Side-chain edits in a minibinder against ArsC

This site on the protein ArsC posed a problem of mixed chemistry. Aromatic rings on a helix lay beside a largely nonpolar loop, with basic side chains and exposed backbone groups around them. A binder had to cover the greasy surface without stranding those polar groups.

The target sequence was: MEKKIKVLFVCVHNSARSQMAEAFLNELGSEFFFAESAGLEAGTLNPLAVAVMKEEGIDISNNKTKSAFDFFKQGKLYHYVITVCDESSKERCPLFPGITKRIHWSFDDPSSLTGSEEEKLEKTRQIRDHIKAAVEDFIRNVK

The starting binder, 65 residues long, was: SEREIKRLAKRLARKYKKQGYSEEDTVMRSMQALEEYLIRNGLPPFSREQHDNLIDFMEAFLRSQ

Structure prediction before any mutation:
Amino acid sequence: MEKKIKVLFVCVHNSARSQMAEAFLNELGSEFFFAESAGLEAGTLNPLAVAVMKEEGIDISNNKTKSAFDFFKQGKLYHYVITVCDESSKERCPLFPGITKRIHWSFDDPSSLTGSEEEKLEKTRQIRDHIKAAVEDFIRNVK
Amino acid sequence: SEREIKRLAKRLARKYKKQGYSEEDTVMRSMQALEEYLIRNGLPPFSREQHDNLIDFMEAFLRSQ
């Protein structure tokens, strides 16, 4: 009963989308799941993601961006690998090797948003809400 | 055989690198393709040692390109 289902969220930079997904799965599903996240080109934690997650009562401000290649070389294994990218853009979706169940989620990248700071925050909030819904659905369907 | 696997690994690494993937992404994609090759041909999965050695082999190969 102590073994949790291990889930890896992978996006390109590990700066926003995969960070938010990791946080939601660990917050909402910690009884059954353990989530980590990583990126192909680990970047800098996105302040917009920190802000919108704080609105949900979840503090990710101290999270580190992590390298998917380092995780791969360390031999990390997961029951699920969920890749996150924006299929409508030129963004190439990441791959994490292994014998695992693969799920693909398409969400806009907060780091590519344009507009005023308020417009970017609102768009990031919408992306956050879509990610939260996907995580909630994952918890219901995988349990 | 080990020789055939290394030959395939080099071919895969060249392919992905030519498509514009980074070296790290190329290695990960190549390893996935190699594991799929084993499954398709009914071969056993790589041991941890074989897996690590292939990663090192491909990194060295790509650095030499």
């Amino acid at each position: 009963m102590e073994k949790k289902i291990k889930v890896l969220f992978v996006c390109v930079h590990n700066s926003a989308r995969s960070q938010m997904a990791e946080a939601f799965l660990n917050e909402l599903g910690s009884e059954f799941f353990f989530a980590e996240s990583a990126g192909l080109e680990a970047g800098t934690l996105n302040p917009l993601a920190v802000a919108v997650m704080k609105e949900e009562g979840i503090d990710i401000s101290n999270n580190k961006t992590k390298s998917a290649f380092d995780f791969f070389k360390q031999g990390k294994l997961y029951h699920y690998v969920i890749t996150v990218c924006d299929e409508s853009s030129k963004e190439r979706c990441p791959l994490f090797p292994g014998i695992t169940k693969r799920i693909h989620w398409s969400f806009d990248d907060p780091s590519s948003l344009t507009g005023s700071e308020e417009e970017k925050l609102e768009k990031t909030r919408q992306i956050r809400d879509h990610i939260k819904a996907a995580v909630e659905d994952f918890i219901r369907n995988v349990k | 055989s080990e020789r055939e696997i290394k030959r395939l690994a080099k071919r895969l690494a060249r392919k992905y690198k030519k498509q514009g993937y980074s070296e790290e992404d190329t290695v990960m994609r190549s390893m996935q393709a190699l594991e799929e090759y084993l499954i398709r041909n009914g071969l056993p999965p790589f041991s941890r040692e074989q897996h690590d050695n292939l990663i090192d082999f491909m990194e060295a190969f790509l650095r030499s390109q």

All structures, and all judgments of whether an edit strengthened, weakened or preserved binding, were computed rather than measured. The binder's second helix laid E24, V27, M28 and M31 over target F69 and F72, while R29 and Q32 hydrogen-bonded to the target's loop. Its third helix added H51, I55 and E59. Each design was made from the template, meaning the best binder up to that point.

The first design carried Q19->E, in the binder's first helix, where the glutamine only grazed target R92. With this edit included, the binder was predicted to track the template closely. E19 made a backbone hydrogen bond with R92, perhaps too exposed to water to add much, and the edit was not kept.

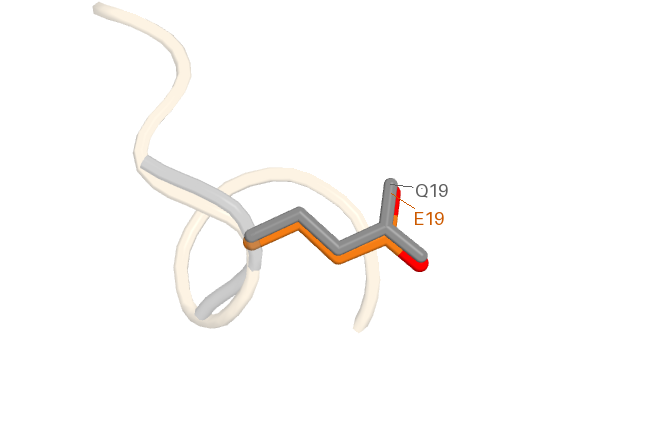
Q19->E, with the old side chain gray and the new one orange; target residues, blue in close-ups, were too distant to be drawn here. In every panel, a dashed line is a polar contact in that particular model; some don't hold up in repeat predictions, and the text doesn't count them.

Next came S1->G + D25->E. Binder S1 had no lasting contact, and D25, in the second helix, brushed target L40. If both edits were built in, ArsC was expected to find the binder a tighter partner, and this design became the template. G1 stayed free, while E25 rested against L40 despite the nearby negative charge of target E41. Glutamate's longer reach may have helped, but neither edit was tested alone.

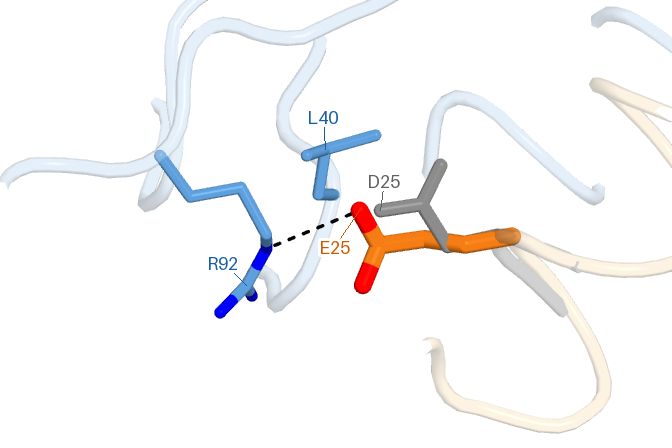
D25->E, shown with target L40 and R92.

E24->L + E59->W replaced two binder glutamates that lay against target F69, with E59 also forming a salt bridge to target K73. For this pair, predicted binding was far lower, and the template stood. The binder could not be placed reliably, so there were no new contacts to read. A bulky indole may have fitted poorly at position 59, though the leucine could not be ruled out.

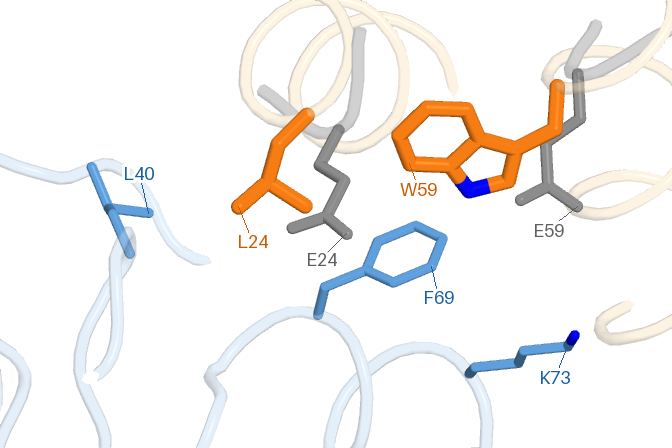
E24->L + E59->W, shown with target L40, F69 and K73.

A13->L enlarged a first-helix residue that made no steady contact with ArsC. As long as this edit was included, the binder was predicted to outbind the template, so it was carried forward. L13 also stayed off the target, but binder V27 now reached target F72, and binder E35 hydrogen-bonded to the backbone of target G98. The effect was probably indirect, with leucine adjusting how the binder's helices sat together.

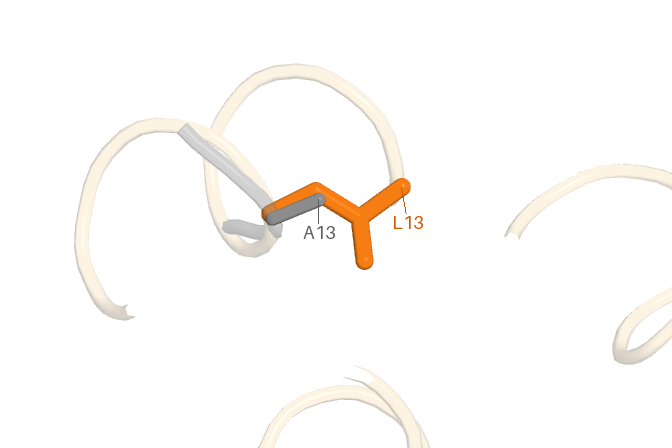
A13->L, with no target residue near enough to be drawn.

In M28->Y + I39->L, both edits fell in the second helix. M28 had nestled among target F69, F72 and P97, and I39 had leaned on target I99. With these engineered in, ArsC was expected to find the binder a much looser partner, and both were dropped. No trustworthy bound arrangement emerged. A rigid tyrosine ring plausibly could not follow a contour that flexible methionine filled, although the edit at 39 may have contributed.

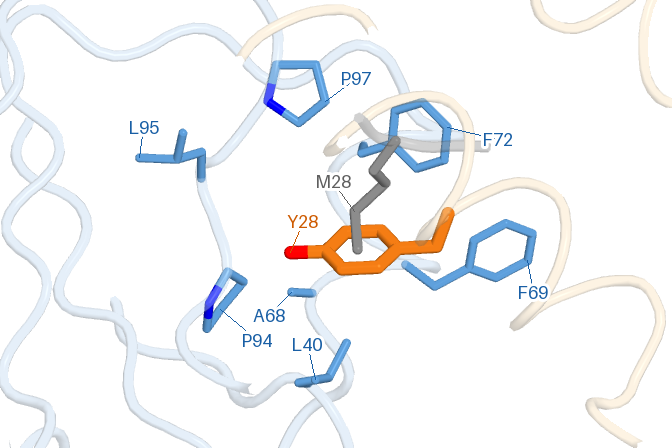
M28->Y, among target residues including F69, F72, L95 and P97.

E59->Y changed only the third-helix glutamate that paired with target K73. For this edit, computed binding was far lower, and the template was retained. Y59 found no stable contact. Binder M28 gained target F96 and binder E35 settled against G98, but binder E25 left L40, V27 left F69, and Q32 lost its hydrogen bond to the G98 backbone. The ring apparently gave up the salt bridge without replacing it and shifted the second helix on the target.

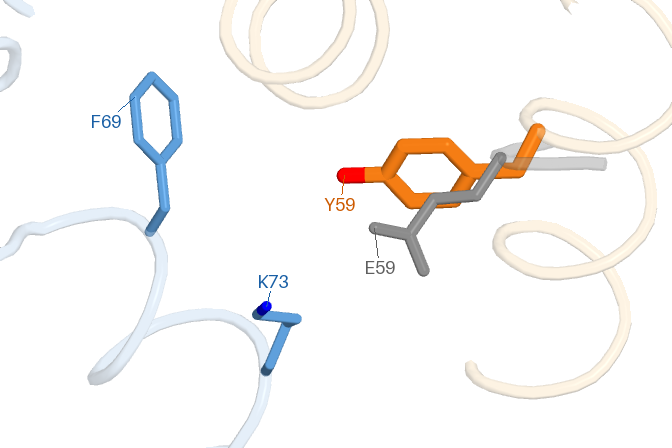
E59->Y, shown with target F69 and K73.

M31->Y + E59->L altered a second-helix methionine lying on target F72 and P97, along with the same partner of K73. With both included, the binder was predicted to outbind the template, and it took over that role. Y31 kept the methionine's contacts, and L59 packed against target F69. Binder H51 gained a hydrogen bond to the F72 backbone and E35 closed against G98, while V27 left F72 and Q32 lost its G98 bond. Leucine may have fitted beside F69 where larger rings had not, and tyrosine may have suited the flat faces of F72 and P97, but their shares could not be separated.

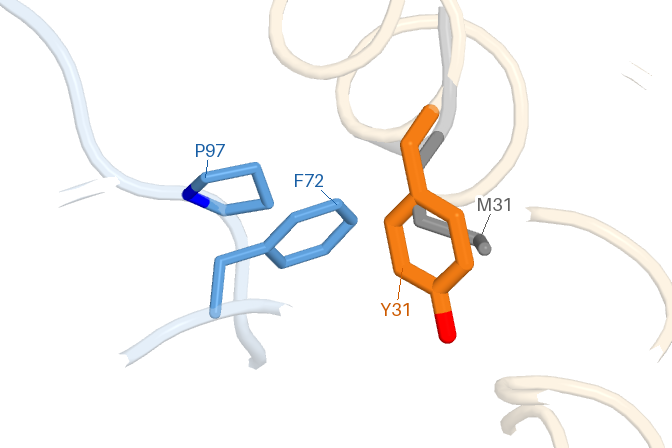
M31->Y, shown with target F72 and P97.

E25->I + M28->I put two beta-branched residues into the second helix. E25 by then only skimmed target L40 and L95, whereas M28 touched F69, F72 and P97. If these edits were made, ArsC was expected to find the binder a far looser partner, so neither was kept. I25 just reached target E41, and I28 retained the methionine's neighbors. Binder Q32 lost both target P97 and its hydrogen bond to R102, although binder E35 gained P97 and P45 gained I99. Branching close to the backbone may have changed how the helix seated, through either edit.

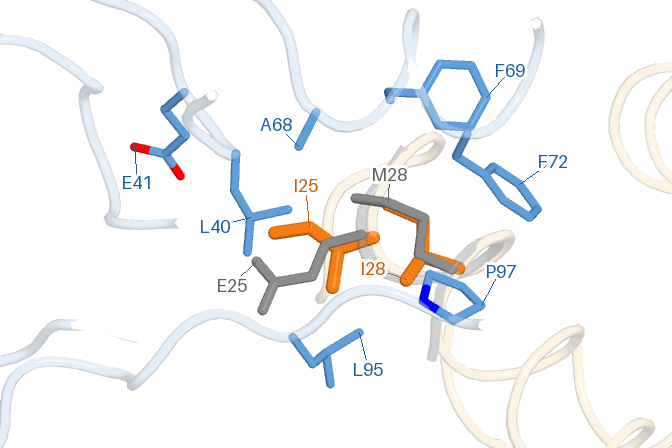
E25->I + M28->I, with target residues including L40, E41, F69, F72 and P97.

H51->K replaced a third-helix histidine that lay against target F72 and hydrogen-bonded to its backbone. For this edit, predicted binding was steady, and the template did not change. Lysine reproduced both interactions, suggesting that a hydrogen-bond donor with some nonpolar length was enough. Binder Q32 regained its bond to target G98, while E35 lost its hold there and Y31 slipped off target P97.

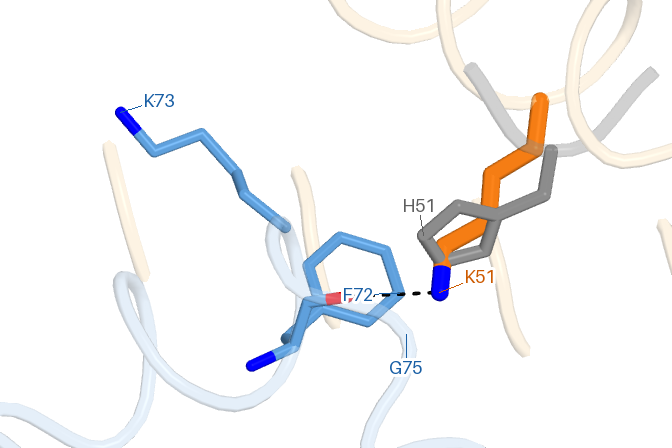
H51->K, shown with target F72, K73 and G75.

V27->L + H51->K combined that lysine with an edit to the second-helix valine on target F69. With the pair included, the binder was predicted to stay level with the template, which remained in place. L27 reached both F69 and F72, and K51 again stood in for histidine. However, binder L59 lost F69 and I55 lost target K73, so the larger side chain seemed to redistribute packing more than add to it.

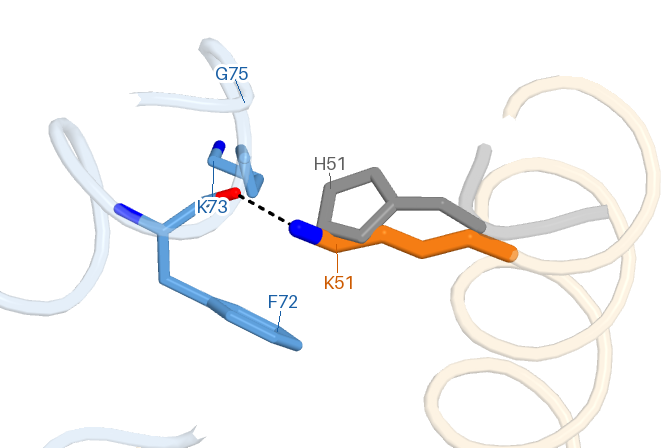
H51->K in the paired design, shown with target F72, K73 and G75.

R48->K + H51->K added a different third-helix edit, at an arginine that hydrogen-bonded to the backbone of target K73 and Q74. With both lysines engineered in, ArsC was expected to find the binder an essentially unchanged partner, and they were not adopted. K48 made no persistent contact, and the rest shifted as it had with H51->K alone. The arginine's bonds therefore seemed to be worth little, perhaps because water could replace them.

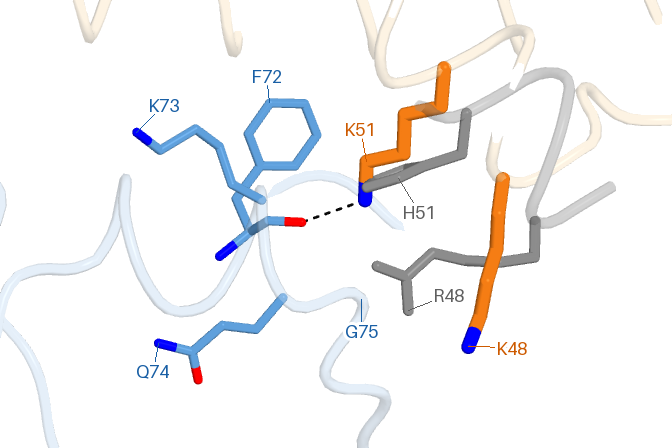
R48->K + H51->K, shown with target F72, K73, Q74 and G75.

E24->R reversed the charge of a second-helix residue resting on target F69. For this reversal, modelled binding held steady, leaving the template as it was. R24 still lay against F69, and binder E35 picked up target P97. The contact at 24 probably relied on atoms near the backbone, with little regard for the charged tip.

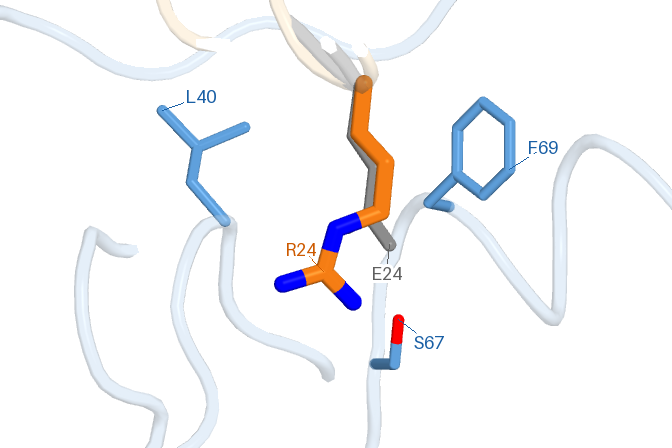
E24->R, shown with target L40, S67 and F69.

E25->V + R48->T shortened the binder glutamate that skimmed target L40 and L95 and the arginine bonded to the K73 and Q74 backbone. With these included, the binder was predicted to track the template closely, and neither was carried forward. V25 kept the same faint contacts, T48 fell out of touch, and binder Q32 left target L95. Tolerance of a branched residue at 25 pointed to M28->I as the likelier cause of the loss with two isoleucines.

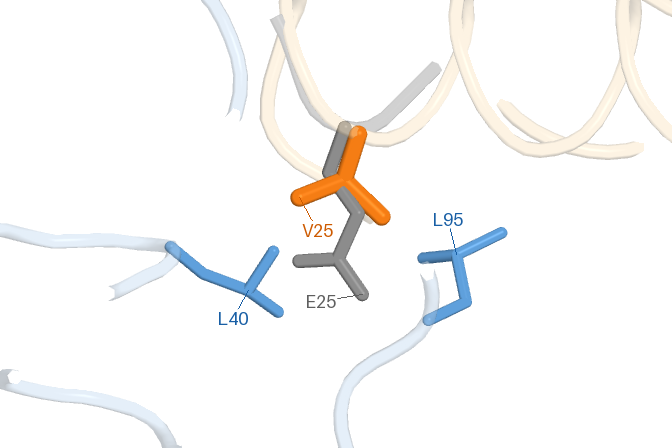
E25->V, shown with target L40 and L95.

Y31->F + D52->N removed the hydroxyl from the binder ring on target F72 and P97, and the charge from a third-helix aspartate that grazed target K73. If both were introduced, ArsC was expected to find the binder much the same partner, so the template stayed. F31 and N52 kept their predecessors' contacts, implying that the ring, more than its hydroxyl, did the work at 31.

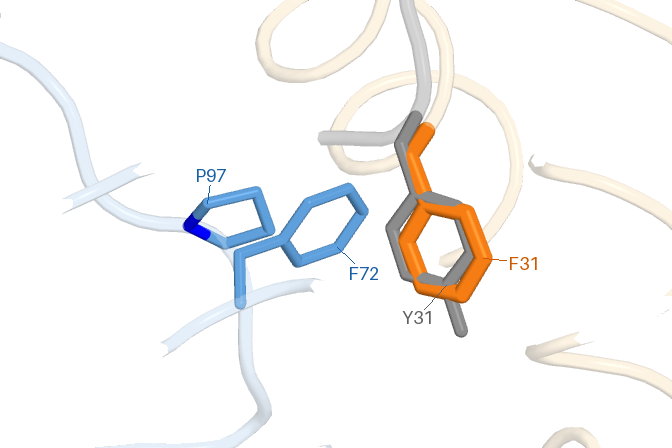
Y31->F, shown with target F72 and P97.

E24->A + I39->V trimmed second-helix side chains that touched target F69 and I99, respectively. For these edits, computed binding was about the same, and they were set aside. A24 still met F69, consistent with a contact made close to the backbone. V39 only brushed I99, so close packing there appeared to matter little.

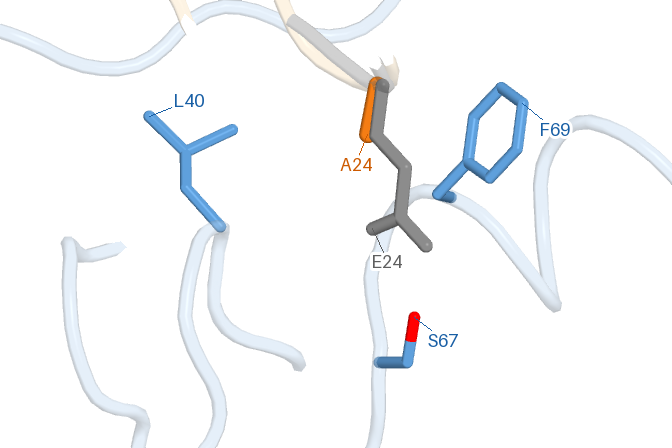
E24->A, shown with target L40, S67 and F69.

E24->S + I55->L changed the same neighbor of F69 and a third-helix isoleucine lying on target F72 and K73. As long as both were included, the binder was predicted to roughly match the template, which it did not replace. S24 stayed on F69, and L55 traded F72 for F69 while keeping K73. Binder E25 reached target R92, and E35 reached P97. Either aromatic ring seemed an adequate partner for an aliphatic residue at 55.

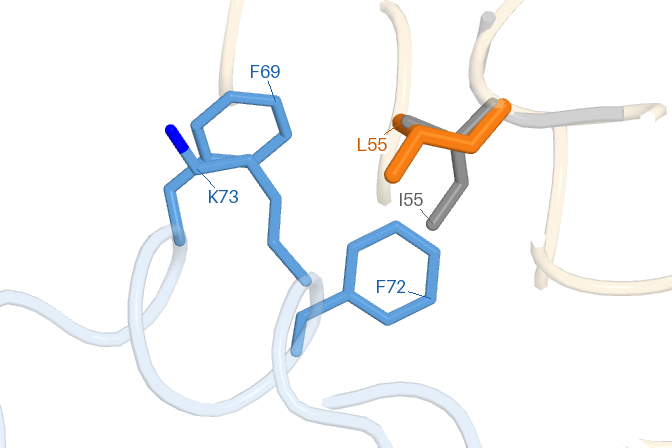
I55->L, shown with target F69, F72 and K73.

The best design overall carried S1->G + A13->L + D25->E + M31->Y + E59->L. It was predicted to bind far better than the start, with a confidently modelled interface. Its sequence was: GEREIKRLAKRLLRKYKKQGYSEEETVMRSYQALEEYLIRNGLPPFSREQHDNLIDFMLAFLRSQ

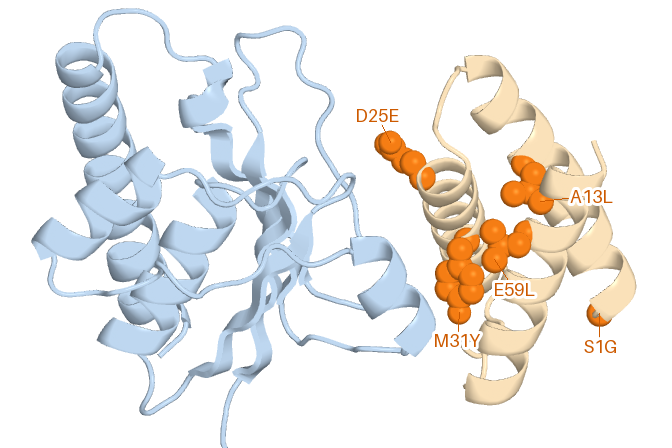
The final complex, with ArsC pale blue, the binder pale orange and the side chains that differed from the start as orange spheres.

Taken together, the predictions favored nonpolar cover over target F69, F72 and P97. That meant flexible methionine at binder position 28, a tyrosine or phenylalanine ring at 31, and medium aliphatic side chains at 27, 55 and 59, with the gains at 31 and 59 seen only jointly. Leucine at 13 helped from outside the interface. Around this center, binder R29, Q32 and E35, none of them edited, hydrogen-bonded to the target's C93 backbone, R102 and G98 backbone, respectively, while histidine or lysine at 51 served the F72 backbone.

The predictions allowed more latitude at binder positions 24, 25 and 48, and accepted valine at 39. They argued against tyrosine at 59 and, less directly, tryptophan, the likelier culprit in its pair given the tolerance at 24. They also disfavored a ring or a beta-branched side chain in place of M28, although both were tried only alongside another edit.